Design review of a minibinder against a fungal NAD(P)-binding protein

An arginine on one of the target's helices stood out at this site, meeting the binder through backbone hydrogen bonds, side-chain packing and a salt bridge. The target was an NAD(P)-binding protein from leotiomyceta, possibly a single domain of it, and the binder was an 89-residue minibinder.

Target sequence: MSTQLLCGKICAITGGVTGIGRAIALEYIAQGACVAVNHLGDSSSSSHFQSMRLEAAQALPKDEEVDKRLIEVPGDISDQATAVRLVARTVEVWGGLDVFVSNAGICEFAEFLE

Starting binder: MIKVLEAKIKQVPPELLNGKEKIFLVNLILERDGQEVRVYADLLQDPSGKVELYLSGPPPKQAEVFPREEVIEAIKKAVKEMGYNFEFQ

Backbone model:
């Protein structure tokens, strides 16, 4: 609890299944956040998401369901519609969006779809 | 056969989109052989009216019970039963 810097926060991360984005997403989950990760949706990205899901589940207490803390939103983020879908799905699942992390590292506190 | 226990659909406010694209968020709870799974389907309708389906879930562990193609067909049937007559790509 004293180390849960993002407890209750709702985050969306582009390119979140590999590299820096994955590391951020996993750390956010460890800090108590609910995280939506975008990825390309090809077979490679989907496999990365599944390995990420298993890793996140191992970091969560006991029998906490990782699917309540981590979701995927497949699609090419260069399409504006994919970015809209990422935000909209995040809001649909958790009721809001507090942090948005892009590959460019831009963070924007969101009231995108409220 | 995969049974649909719950299906909900919501359209993303059109003002958030460029041009004539439309986005629908579909949430389903599916059941087969005593197992339940929640899946998310995002439907992107382009200006021609054609719809692309983006499926999130089920986890690989459940994929034998809920094969992707059967899940997609269940989604298509469910939205039609809800009154949407989408033309899928």
């Amino acid at each position: 609890m004293s180390t849960q810097l993002l407890c209750g926060k709702i985050c969306a991360i582009t390119g979140g299944v590999t590299g820096i984005g994955r590391a951020i997403a996993l750390e956010y989950i460890a800090q108590g956040a609910c995280v939506a990760v975008n990825h390309l949706g090809d077979s490679s990205s989907s496999s990365h998401f599944q390995s990420m899901r298993l890793e996140a589940a191992q970091a969560l207490p006991k029998d906490e369901e990782v699917d309540k803390r981590l979701i995927e939103v497949p699609g090419d983020i260069s399409d504006q519609a994919t970015a809209v879908r990422l935000v909209a799905r995040t809001v649909e699942v958790w009721g809001g969006l507090d942090v948005f992390v892009s590959n460019a590292g831009i963070c924007e506190f969101a009231e995108f779809l409220e | 056969m995969i049974k649909v226990l719950e299906a909900k659909i919501k359209q993303v406010p059109p003002e958030l989109l460029n041009g004539k694209e439309k986005i629908f968020l579909v949430n389903l709870i599916l059941e087969r052989d005593g197992q339940e799974v929640r899946v998310y389907a995002d439907l992107l309708q382009d200006p021609s009216g054609k719809v692309e389906l983006y499926l999130s879930g089920p986890p690989p562990k459940q994929a034998e019970v809920f094969p992707r193609e059967e899940v997609i067909e269940a989604i298509k049937k469910a939205v039609k039963e809800m009154g949407y007559n989408f033309e899928f790509q």

All structures and rankings here came from computation, and no affinity was measured.

That arginine, Arg89, lay against the binder's strands along with its helix neighbours Val84, Arg85, Ala88 and Glu92. Further along the interface, binder Tyr54 and Ser56 met the target strand carrying Glu72 and Pro74, while binder Pro59 and Pro60 reached a second target helix at Arg53 and Gln50. Each candidate was made from and compared with the reference, meaning the best design so far, initially the starting binder.

1. V26L+S56D ranked far lower than the reference, and the binder could not be placed with confidence. Binder Val26 had hydrogen-bonded to target Arg89 through its backbone, and Ser56 to the backbone of target Glu72. An aspartate beside that glutamate may have been repelled, but neither change was tested alone.

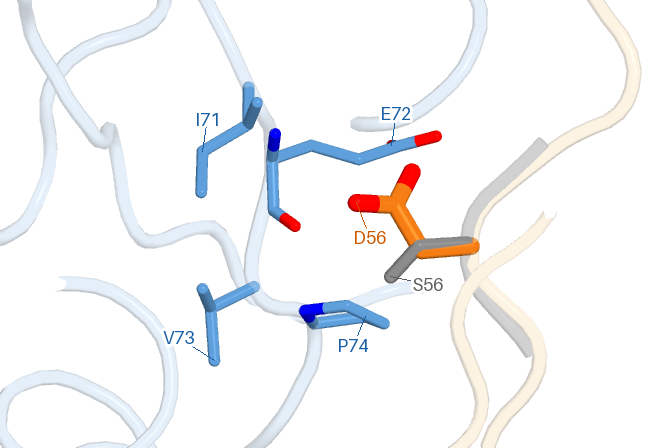
S56D overlaid on the reference pose, with the old side chain gray, the new one orange and target Ile71, Glu72, Val73 and Pro74 blue. These views use one predicted model apiece and draw its polar contacts as dashes; the description keeps to bonds found in a majority of the models.

2. E21W+P59F ranked higher and became the reference. Binder Pro59 had rested against target Arg53 alone, whereas Phe59 also reached Phe49 and Gln50. The hydrogen bond from binder Ser56 moved from the backbone of target Glu72 to its side chain. Binder Glu21 had grazed target Ala81 and Trp21 found no consistent partner, so the broader packing of Phe59 seemed the likelier source of the gain.

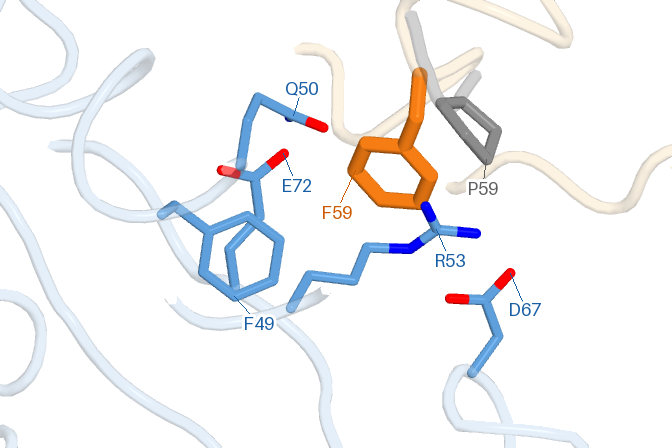
P59F with target Phe49, Gln50, Arg53, Asp67 and Glu72.

3. With N18W, the candidate ranked lower. In the reference, binder Asn18 only brushed target Gln80, and tryptophan made no lasting contact in its place. The large ring added no packing from this loop, although so small a difference in contacts did not fully explain the drop.

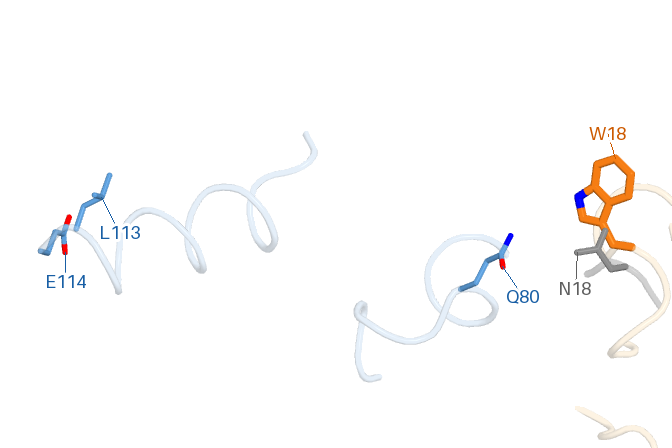
N18W near target Gln80, Leu113 and Glu114.

4. D42E+F59K came out far lower, with no reliable model of the complex. Binder Asp42 had formed salt bridges with target Arg85 and Arg89, and Phe59 had covered target Phe49, Gln50 and Arg53. Glutamate kept the charge but lengthened the reach, while lysine replaced a ring with a positive charge near Arg53. Either could have been responsible.

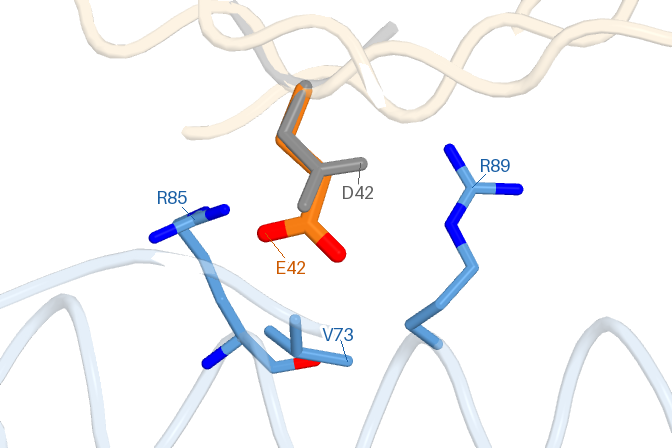
D42E superimposed on the reference pose beside target Val73, Arg85 and Arg89.

5. The pair A41E+Y54D ranked far lower and left the binder's position uncertain. The backbone of binder Ala41 had bonded to target Arg89, and Tyr54 had lain against target Arg85. Extra acidic groups near these arginines apparently could not replace the existing fit, though the effects of the two changes could not be separated.

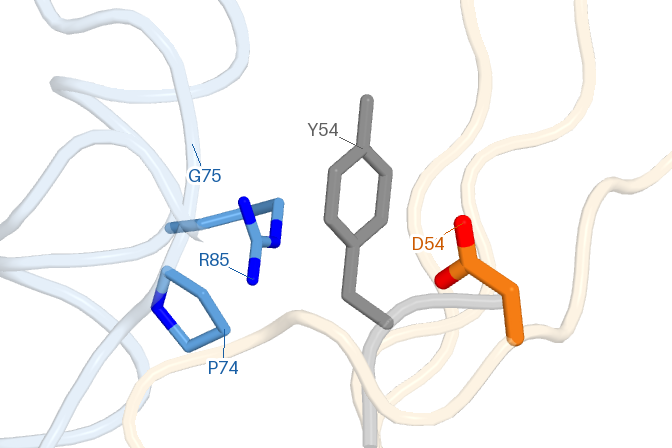
Y54D laid over the reference pose with target Pro74, Gly75 and Arg85.

6. L16H+D42P also ranked far lower, yielding no trustworthy arrangement of the chains. Binder Leu16 had only skimmed target Val84 and Leu113, whereas Asp42 had engaged both central arginines. Proline was the stronger suspect, since it removed the charge and generally fits poorly within a strand, but it was not tested alone.

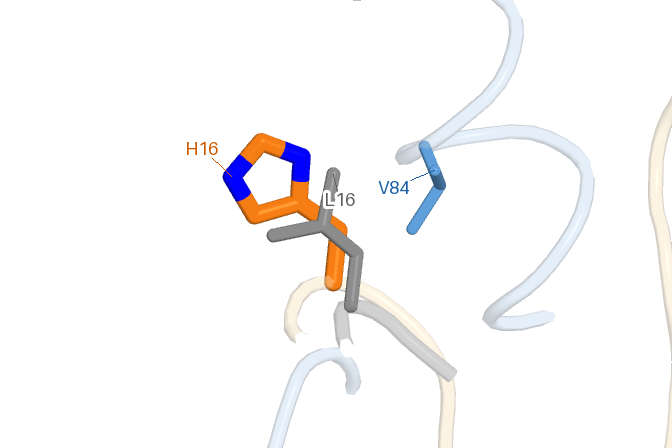
L16H overlaid on the reference pose next to target Val84.

7. Combining N18L+L25Q put the candidate far lower, without a dependable binding mode. Binder Asn18 had been marginal at target Gln80, but Leu25 had nestled against target Ala88, Arg89 and Glu92. A polar amide plausibly suited that position less than leucine did, although the loop change may have contributed.

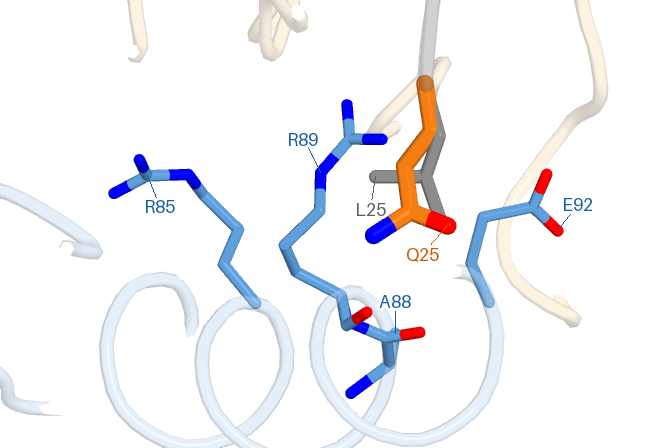
L25Q on the reference pose, facing target Arg85, Ala88, Arg89 and Glu92.

8. L44M+S56A ranked far lower. Binder Leu44 had sat against target Ala81, while methionine made only glancing contact with Asp79, Ala81 and Arg85. Binder Ala56 still touched target Glu72 but lacked the hydroxyl to bond with it, and a new backbone bond from binder Gly57 to Glu72 evidently did not compensate. Binder Phe59 also traded target Gln50 for Asp67. Neither change could be blamed alone.

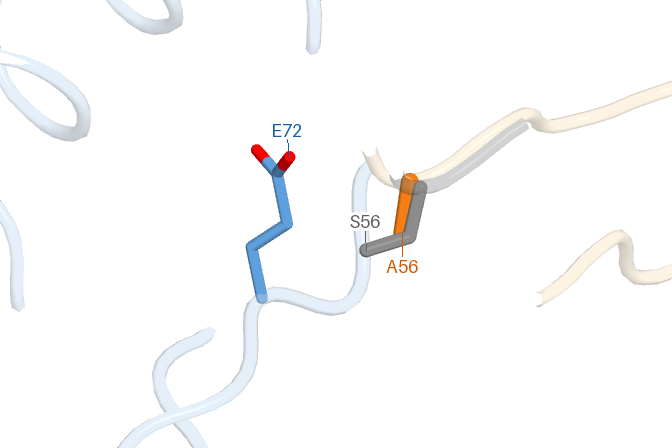
S56A beside target Glu72.

9. Y54W ranked higher and was carried forward. In the reference, binder Tyr54 leaned only on target Arg85, while tryptophan kept that contact and extended over Pro74 and Gly75. Binder Leu44 shifted from target Ala81 to Arg85. The larger ring probably filled the space between the target's strand and helix more completely.

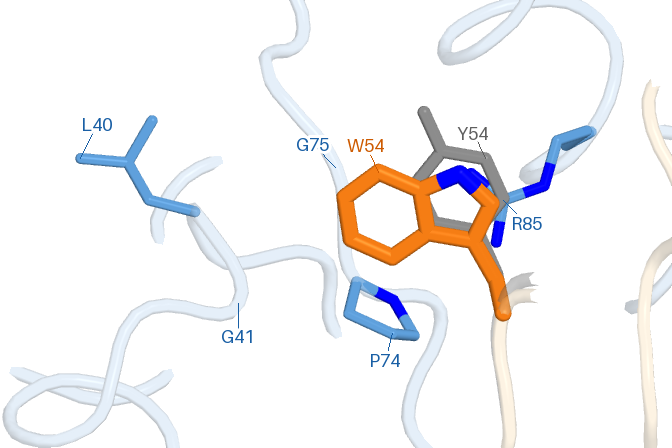
Y54W among target Leu40, Gly41, Pro74, Gly75 and Arg85.

10. Against this new reference, S56A+Q62K ranked far lower, and no convincing complex emerged. Alanine removed the hydroxyl linking binder Ser56 to target Glu72. Binder Gln62 had lightly touched target Arg53 and Asp67, so lysine could have met either repulsion or attraction. S56A had now appeared in two steep drops, but never by itself.

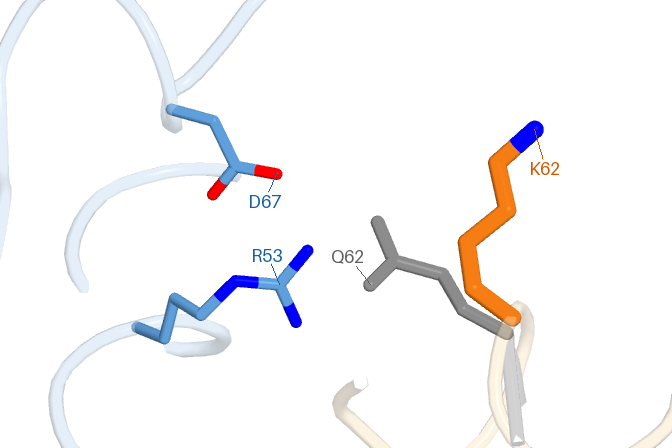
Q62K superimposed on the reference pose near target Arg53 and Asp67.

11. On its own, L25E ranked far lower, with the binder no longer reliably docked. Binder Leu25 had supplied a nonpolar surface to target Ala88, Arg89 and Glu92. Glutamate presumably paid a price for burying its charge near Glu92, despite the neighbouring arginine. Together with the earlier glutamine, this suggested a need for a hydrophobic side chain.

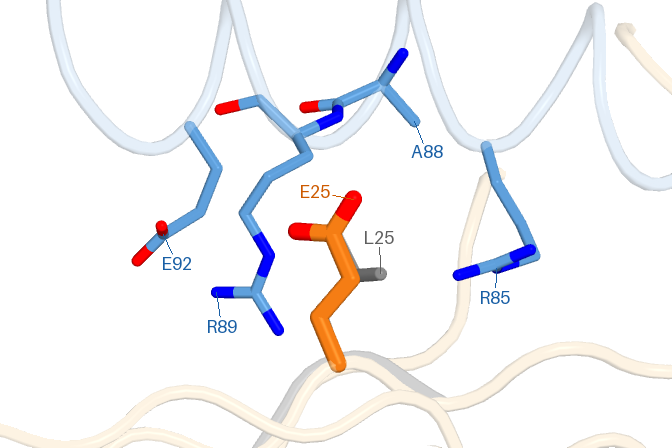
L25E overlaid on the reference pose with target Arg85, Ala88, Arg89 and Glu92.

12. F59H placed far lower. Binder His59 kept contact with target Arg53 and gained a hydrogen bond to it, but gave up Phe49 and Gln50. Elsewhere, binder Ser56 switched back to the backbone of target Glu72, and binder Leu16 and Ile23 lost contacts with target Gln80 and Ala81, respectively. A polar bond seemed a poor exchange for broad nonpolar packing.

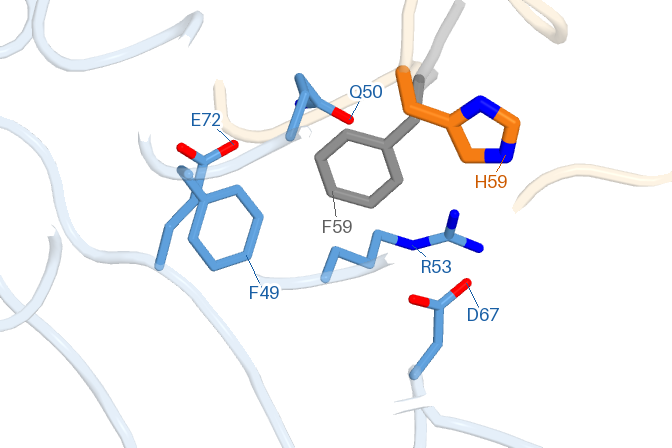
F59H with target Phe49, Gln50, Arg53, Asp67 and Glu72.

13. W21E ranked higher, so the reference regained its original glutamate. Binder Trp21 had held no stable contact, and Glu21 merely grazed target Ala81, which did little to explain the gain. A charged residue may simply have suited this loop better. The result also supported P59F as the useful half of the second candidate.

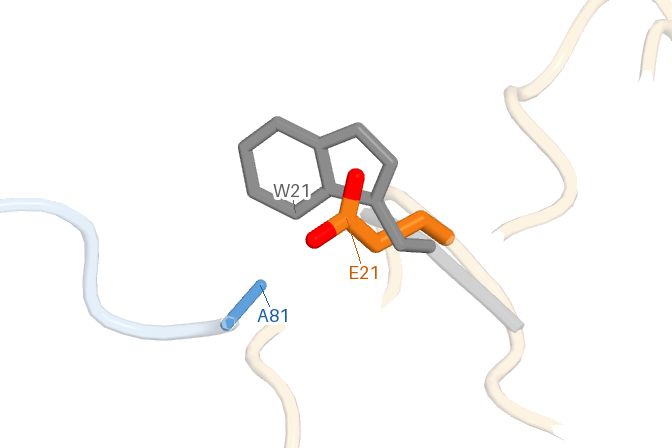
W21E near target Ala81.

14. The F59A candidate ranked far lower. Binder Phe59 had lain against target Phe49 and Arg53, and alanine retained only Arg53. Binder Ser56 again moved its bond to the backbone of target Glu72, and Gln62 lost a hydrogen bond to target Asp67. As with histidine, the drop accompanied the loss of Phe49, suggesting that reaching this ring mattered.

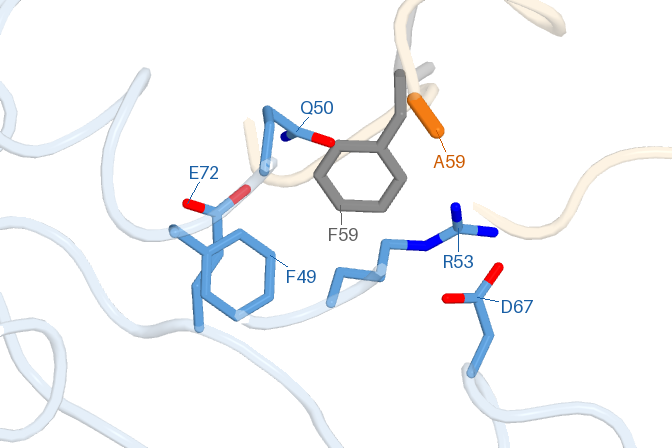
F59A beside target Phe49, Gln50, Arg53, Asp67 and Glu72.

15. N18I+D42F finished far lower and gave no credible placement. Binder Asn18 had scarcely met target Gln80, whereas replacing Asp42 removed the partner of target Arg85 and Arg89. Every candidate that altered Asp42 had fared this way, which pointed to a need for a short acidic residue, although each carried a second change.

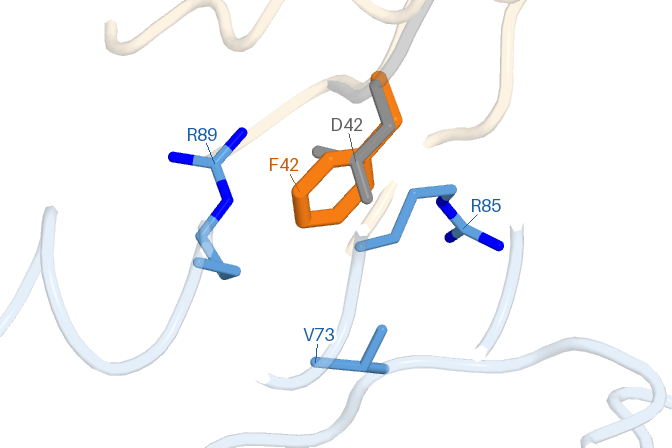
D42F laid over the reference pose with target Val73, Arg85 and Arg89.

16. S56T ranked far lower. Although it kept a hydroxyl, binder Thr56 settled against target Pro74 and gave up serine's bond to Glu72. Binder Phe59 also came away from target Phe49 and Arg53. New contacts, including a backbone bond from binder Gly57 to target Glu72 and a salt bridge from binder Lys10 to target Glu92, did not make up the loss. The extra methyl group may have displaced the adjoining loop.

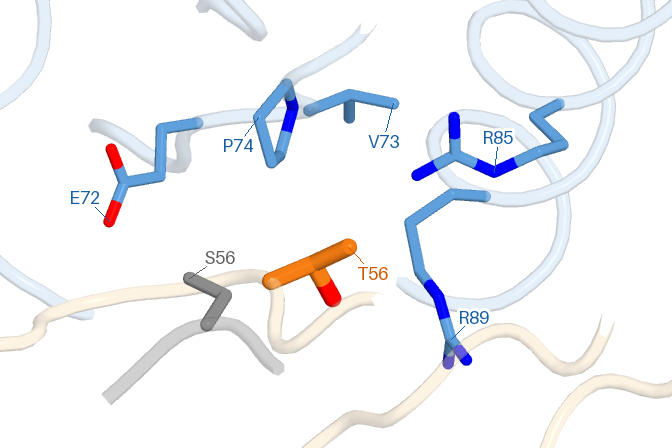
S56T with target Glu72, Val73, Pro74, Arg85 and Arg89.

17. With I23M+N27H, the design ranked far lower and its docking was uncertain. Binder Ile23 had fitted against target Ala81, Val84 and Arg85, while Asn27 had hydrogen-bonded to target Arg89 and Glu92. The drop could have come from losing the branched shape, the amide's bonding geometry or both.

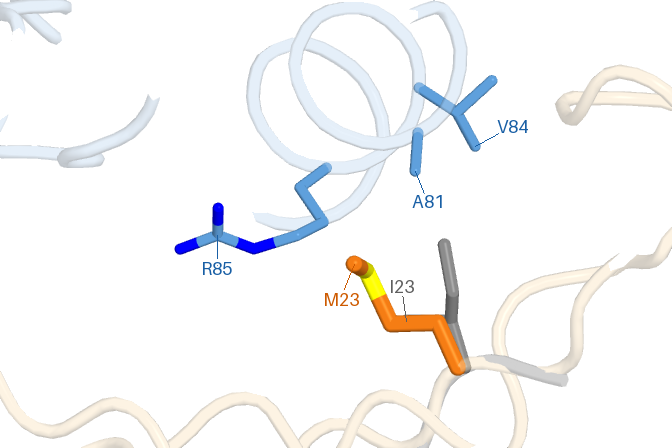
I23M superimposed on the reference pose beside target Ala81, Val84 and Arg85.

18. L44G ranked lower. Binder Leu44 had pressed against target Arg85, and glycine kept no consistent contact. A salt bridge appeared between binder Lys10 and target Glu92 but did not rescue the candidate. Lost packing was a likely cause, and glycine may also have loosened the strand.

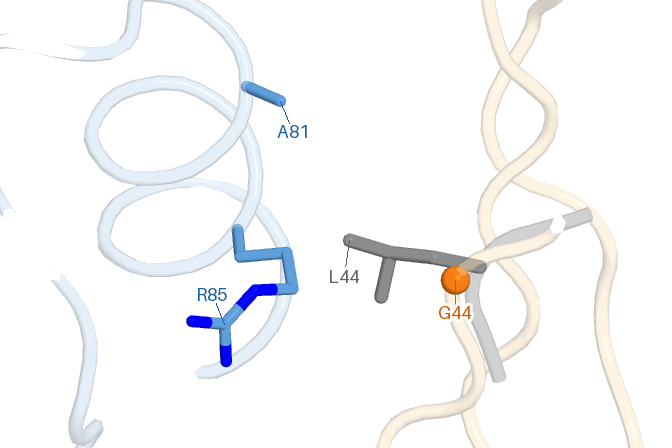
L44G near target Ala81 and Arg85.

The best design was candidate 13, which differed from the starting binder by P59F+Y54W. It ranked far higher than the start, and its interface was predicted with confidence.

Final binder: MIKVLEAKIKQVPPELLNGKEKIFLVNLILERDGQEVRVYADLLQDPSGKVELWLSGPFPKQAEVFPREEVIEAIKKAVKEMGYNFEFQ

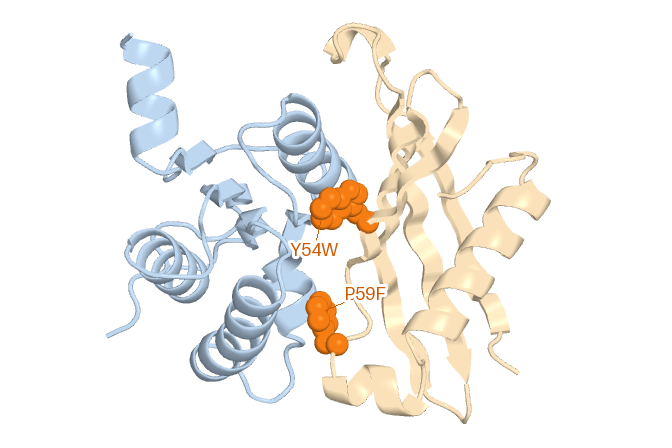
The final complex, with the target pale blue, the binder pale orange and the side chains changed by Y54W and P59F as orange spheres.

Overall, the predictions favored large aromatic side chains at two binder positions: Trp54 across target Pro74, Gly75 and Arg85, and Phe59 against target Phe49 and Arg53. Between them, they favored the small hydroxyl side chain of Ser56, bonded to target Glu72. Along the target's main helix, they preferred hydrophobic binder Leu25 against Ala88, Arg89 and Glu92, and binder Leu44 against Arg85. Binder Asp42, bridging both arginines, also appeared worth keeping, as did branched Ile23 and hydrogen-bonding Asn27, although that evidence came only from paired changes.

The predictions disfavored histidine or alanine at binder position 59, an acid at 25, glycine at 44 and tryptophan at the peripheral loop positions 18 and 21. Even serine to threonine at 56 was costly, and an added hydrogen bond or salt bridge did not improve predicted binding when established packing was lost with it.